# Mutating a helical minibinder against an ACB domain-containing protein

The starting design is a 64-residue minibinder with two helices joined by a loop, lying against a helical surface of an ACB domain-containing protein from Rhabditida.

Target (possibly one domain of the protein): MLSDNKEFVVAVEKLKKLRARFDQRQVLKHEFELLVRFEEETYDLWGLYQQAVVGNINVPITNSSFANSSTELDYFDPAENSWMWGWIKGNMKWHAWNRCKGMTRQEATLAYIEGVRSLEERLPNLIEDWKDDQDPRIPDRNRYVPEEEREEVARITREAKAARRERDALKRAEEEAMGMWDE

Starting binder: SEEILEMPAAFFRFLYRKALRFLAETGGRPSKEEKRALERELLKDIKEFKKEIKREKERQERRQ

Here is the predicted structure of the unmutated complex.
Amino acid sequence: MLSDNKEFVVAVEKLKKLRARFDQRQVLKHEFELLVRFEEETYDLWGLYQQAVVGNINVPITNSSFANSSTELDYFDPAENSWMWGWIKGNMKWHAWNRCKGMTRQEATLAYIEGVRSLEERLPNLIEDWKDDQDPRIPDRNRYVPEEEREEVARITREAKAARRERDALKRAEEEAMGMWDE
Amino acid sequence: SEEILEMPAAFFRFLYRKALRFLAETGGRPSKEEKRALERELLKDIKEFKKEIKREKERQERRQ
């Protein structure tokens, strides 16, 4: 049923693209509120997805699964498989799904589609910058870059952006010369 | 029951926002020392939250 809903499938794929592009972006300090909003809304959308696909929440609240050991003081890495970070994110997911309890699958599906559409509309300039500058599938940049390598990585990234801009400009010129415009 | 659910959500949201602010301020590439400092701060917050819950429970028991 849901796999036959073309709008739902399109929304799922669109959110994946938005998330991938957002993860690649360096967030400036003045963009903190945008970062918080985007992250919190993607959790809300994850909850709606679970409600639409699975139905009512069927797992216990995970706040009781908080690690009781205060001696596990290894690095907390928000971008990696940190035990503490996983615990925080797991509880965020649980609460997002629990807030959807009682919604029908159709209600959750429509809310998800509208939620993704609304998110995209509120971030149009940021999304367009991501599309123009970086292919959302190019780098899986969830890795830590040692400080001595940061300048070299930044240089490589700038060169890749410039090359892509040149290819896109040439492609756009070819399309204008042919008198055709594909979305 | 909604107040109870919001209290756990609010605490996890608080921790999550601190981590996101940290990532934003470090450009997504914090040093090893910066990561350790964040972890210490979050563990301190968790410890203080646990203390407040315990203190509130003891106050309620004394009033009964």

The binder's first helix makes most of the contacts, covering target W85, W87, I88 and M92 and reaching across to V36 and E40. Its second helix rests on target L73, M84 and W87. Nobody has measured binding here; all structures and outcomes are computed.

Mutated positions always belong to the binder, and each design is compared with the parent sequence, the best one so far.

## The central contacts and their surroundings

The first design combines Y to H at position 16 with E to K at position 48. Y16 hydrogen-bonds to target E39 and packs against W85, I88 and M92, while E48 has no stable contact. The predicted call is much stronger binding, so this becomes the parent sequence.

The binder repositions. H16 hydrogen-bonds to and packs against target Y43, keeping I88 and M92, and binder E39 picks up target M84. The smaller polar ring may fit this partly polar site better. K48 makes no stable contact either, but the two mutations are not separated, so neither gets sole credit.

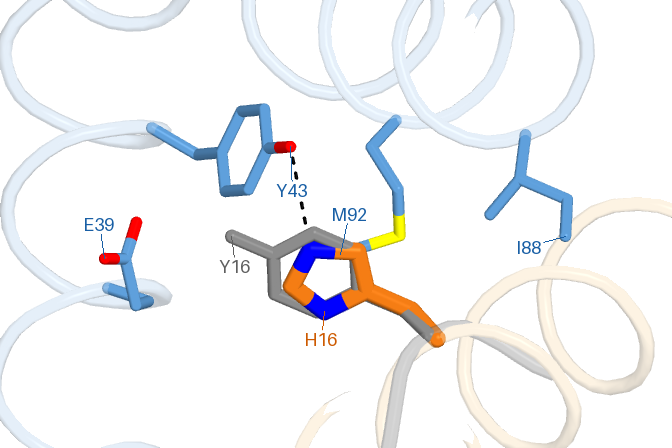
Y to H at position 16 near target E39, Y43, I88 and M92, with the old side chain gray, the new one orange and target residues blue. Dashes in these pictures mark polar contacts in a single prediction; the text follows the consensus of the predictions, so the two can differ.

Next come E to R at position 3, which has no lasting target contact, and I to V at position 46, which packs on target W87. This variant is predicted to perform far worse than the parent sequence, and no reliable pose emerges. Valine may cover the tryptophan less well, though the charge reversal could also matter.

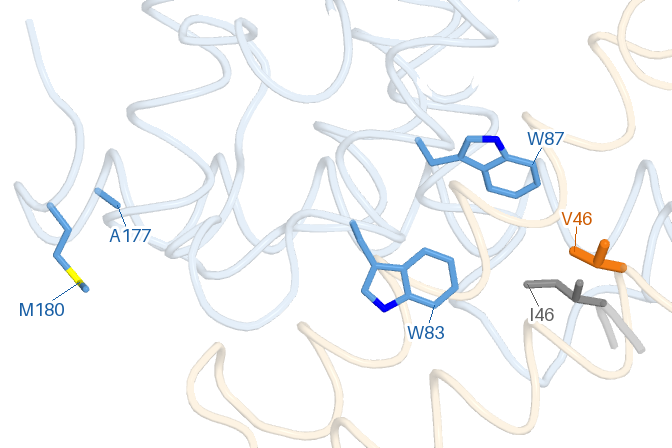
I to V at position 46, with target W83 and W87.

F to Y at position 14 adds a hydroxyl to a residue with no steady hold on the target. Binding drops sharply, per the model, which cannot place the binder with confidence. The contacts do not explain this.

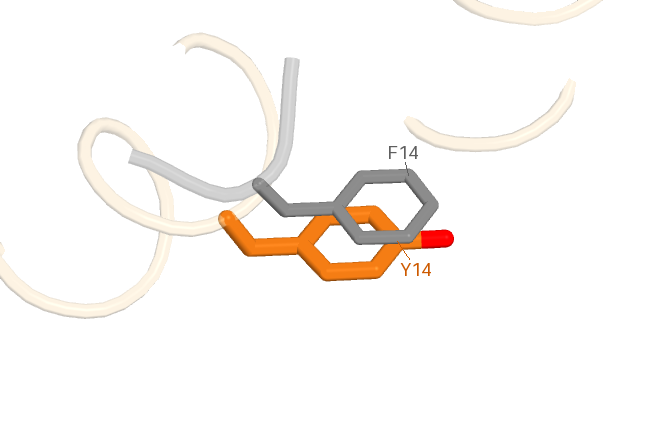
F to Y at position 14, with no target residue close enough to draw.

Another design pairs A to M at position 19, which sits against target W85, with I to V at position 46, over W87. The prediction is much weaker binding. M19 reaches target F76, W85 and I88, and V46 keeps W87, but the binder moves. It gains contacts elsewhere while binder H16, R17 and L20 lose target M92, V36 and E39, respectively. Methionine may push the helix out of place, although the valine could contribute.

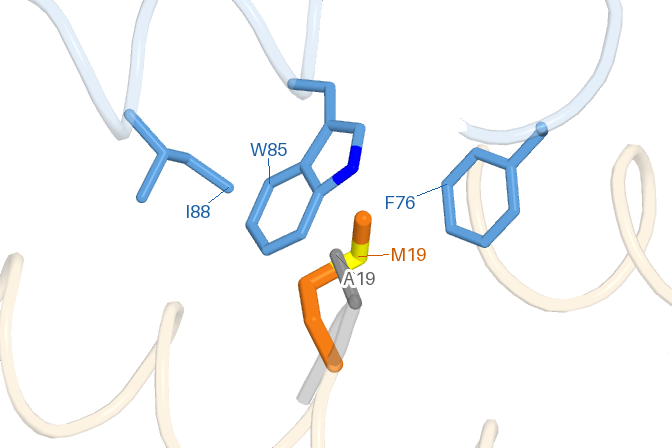
A to M at position 19, with target F76, W85 and I88.

L to T at position 15 changes a residue that packs on target I88. The variant fares far worse than the parent sequence in the prediction, with no dependable pose. Threonine is shorter, more polar and less suited to a helix, so it probably replaces leucine poorly against this greasy side chain.

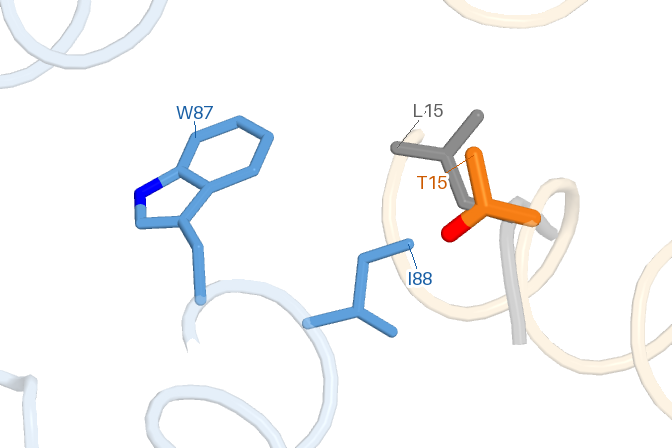
L to T at position 15, with target W87 and I88.

Now take A to V at position 9, against target H95, and L to H at position 42, against target M84. Modelled binding falls steeply, and the binder's placement becomes uncertain. A polar ring beside methionine or a branched residue in the helix could be responsible.

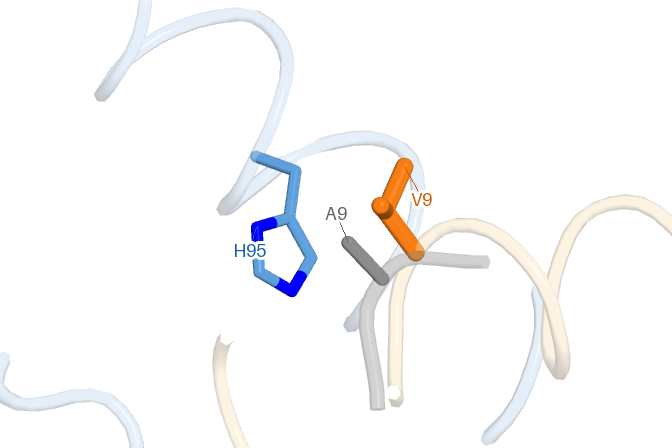
A to V at position 9, with target H95.

## The flank around target V36 and the binder's loop

This design makes L to I mutations at positions 15 and 20. L15 touches target I88, and L20 lies across target L35, V36 and E39. The predicted call is a large loss of binding, without a trustworthy pose. Both sites stay hydrophobic, so shape may matter. Isoleucine branches next to the backbone, as threonine does, but the harm could come from either position.

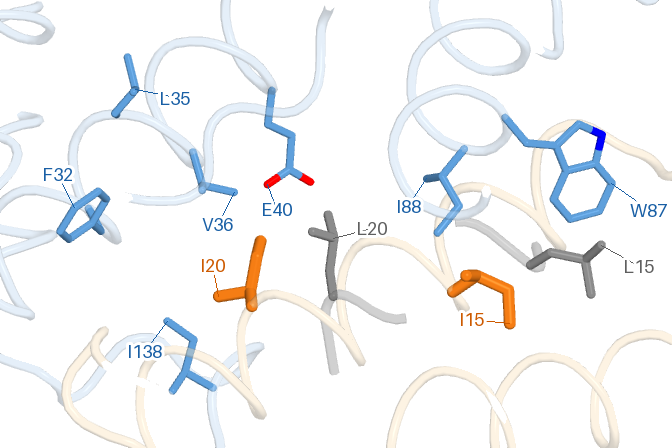
L to I at positions 15 and 20, with target L35, V36, W87 and I88.

Then come R to P at position 17 and F to A at position 49. R17 packs on target V36 and forms a salt bridge with E40, while F49 has no regular target contact. The variant is expected to perform far worse than the parent sequence, and its pose is unresolved. Proline cannot make the salt bridge and tends to break helices, and losing F49 might also loosen the binder's fold.

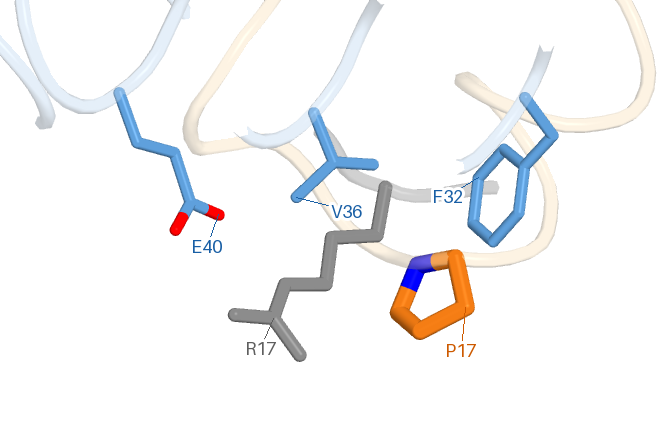
R to P at position 17, with target F32, V36 and E40.

G to Y at position 28 changes a loop residue that only grazes target V27. Binding drops a long way, per the model, with no convincing pose. The turn may need glycine's backbone freedom, though the contacts offer little explanation.

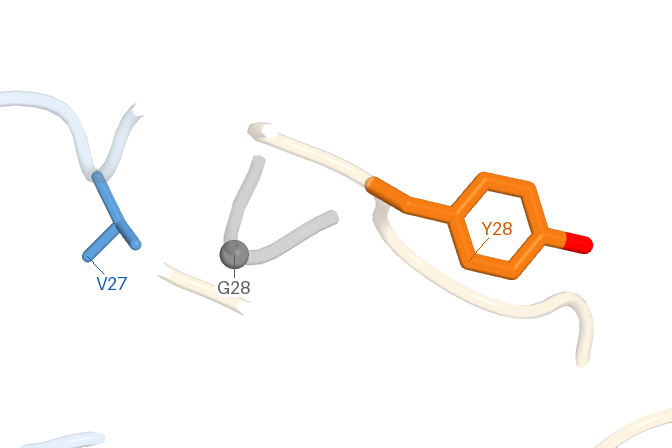
G to Y at position 28, with target V27.

R to A at position 17, on its own, replaces the arginine that meets target V36 and E40. The prediction is far weaker binding and no settled placement. Since alanine suits helices, the missing charge and reach are the likely cause, which could also account for the proline result.

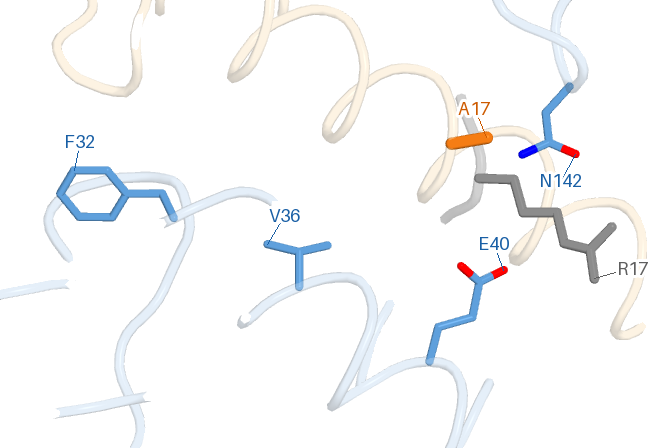
R to A at position 17, with target F32, V36 and E40.

## The first helix along target W87 to H95

F to L at position 12 swaps out a ring that packs on target W87 and N91. The computed performance is far below that of the parent sequence. L12 keeps both partners, but the binder shifts, with its R13 gaining target M92 and its A9 losing H95. A broad aromatic face probably seats the helix better than leucine can.

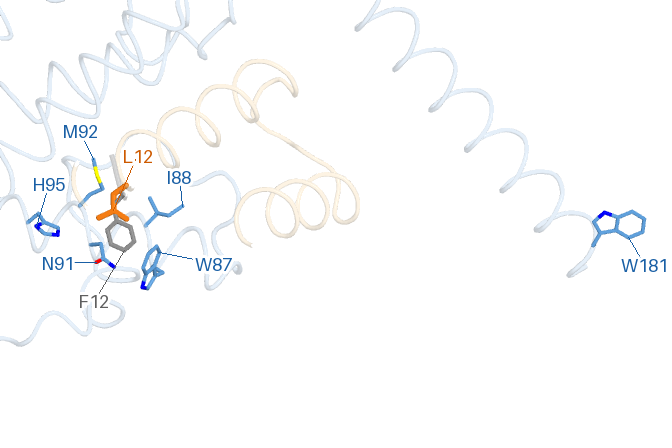
F to L at position 12, with target W87, N91, M92 and H95.

P to E at position 8 changes a residue that just brushes target H95. Binding rises substantially, per the model, and this design becomes the parent sequence.

In the adjusted pose, E8 packs against target F66, and binder L5 gains target W94 while binder L23 leaves F76. Removing proline may regularize the helix, and glutamate offers more reach. No salt bridge appears, so its charge may be incidental.

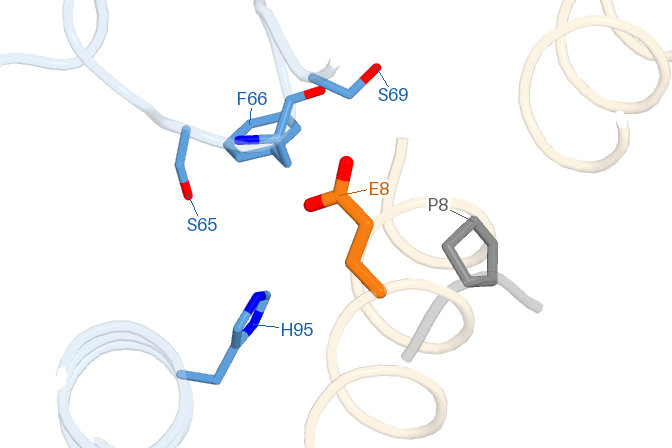
P to E at position 8, with target S65, F66, S69 and H95.

The next pair is L to I at position 5, against target W94, and F to S at position 12, against target W87 and N91. The predicted call is much weaker binding. The binder moves, leaving I5 only skimming target W94, H95 and N98, and S12 touching N91 and M92 but not W87. Contacts with target L35, V36 and E40 also go, though binder I46 gains F66. This fits a need for the ring at position 12, but I5 may share the blame.

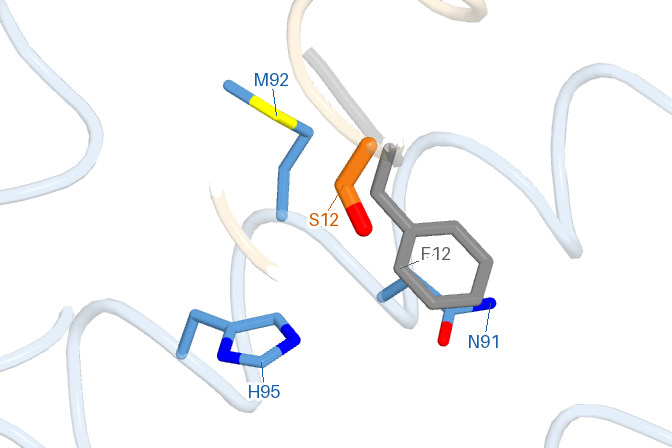
F to S at position 12, with target N91, M92 and H95.

A to Y at position 9 and I to W at position 46 enlarge the residues facing target H95 and W87, respectively. The variant is predicted to perform worse than the parent sequence, though by less than the other losses so far. Y9 hydrogen-bonds to target D44 and packs on M92, H95 and R99, and W46 keeps W87. The binder also gains contacts at target W83 and W87, but its R13 loses E40 and its L20 loses L35. The added bulk may compromise the fit along that flank.

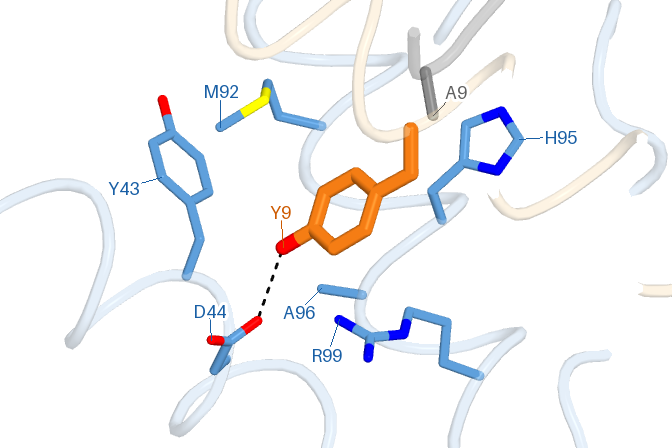
A to Y at position 9, with target D44, M92, H95 and R99.

H to S at position 16 replaces the ring that hydrogen-bonds to target Y43 and packs on Y43, I88 and M92. Binding falls heavily, per the model. S16 keeps only M92, although binder L20 gains target W85. Serine is probably too short to span the site as histidine does.

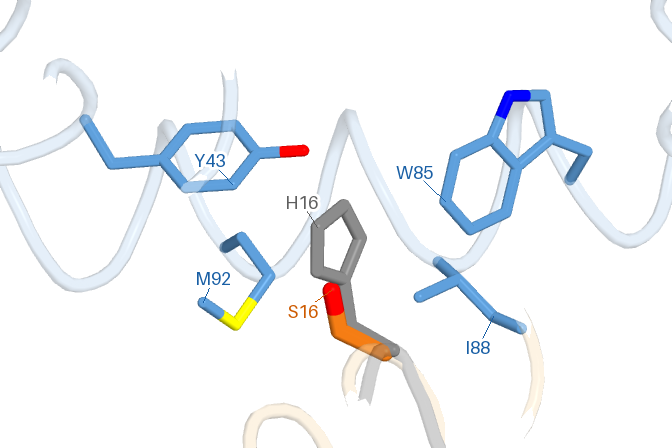
H to S at position 16, with target Y43, W85, I88 and M92.

## The whole interface

The best design carries P to E at position 8, Y to H at position 16 and E to K at position 48. It has a confidently modelled interface and is predicted to bind far better than the starting design.

Final binder: SEEILEMEAAFFRFLHRKALRFLAETGGRPSKEEKRALERELLKDIKKFKKEIKREKERQERRQ

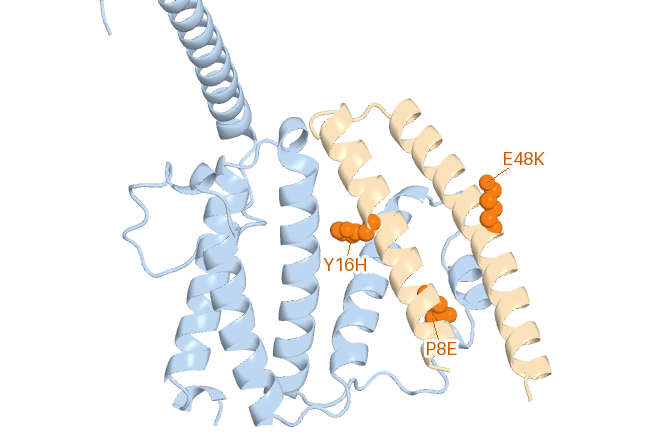
The final complex, with the target pale blue, the binder pale orange and side chains that differ from the start as orange spheres.

The predictions favor a binder whose first helix offers an aromatic ring at position 12 to target W87 and N91, leucine at 15 to I88, histidine at 16 to Y43, and a long positive side chain at 17 to V36 and E40. They prefer glutamate to proline at position 8, beside target F66, and glycine to tyrosine in the loop at 28.

Evidence from paired mutations is less direct. It favors keeping alanine at 9 and 19, leucine at 5 and 20, and the hydrophobic L42 and I46 of the second helix against target M84 and W87. The changes to avoid are trimming the central side chains, replacing interface leucines with residues that branch near the backbone, and adding bulk that gains local contacts at the expense of the target's L35 to E40 flank.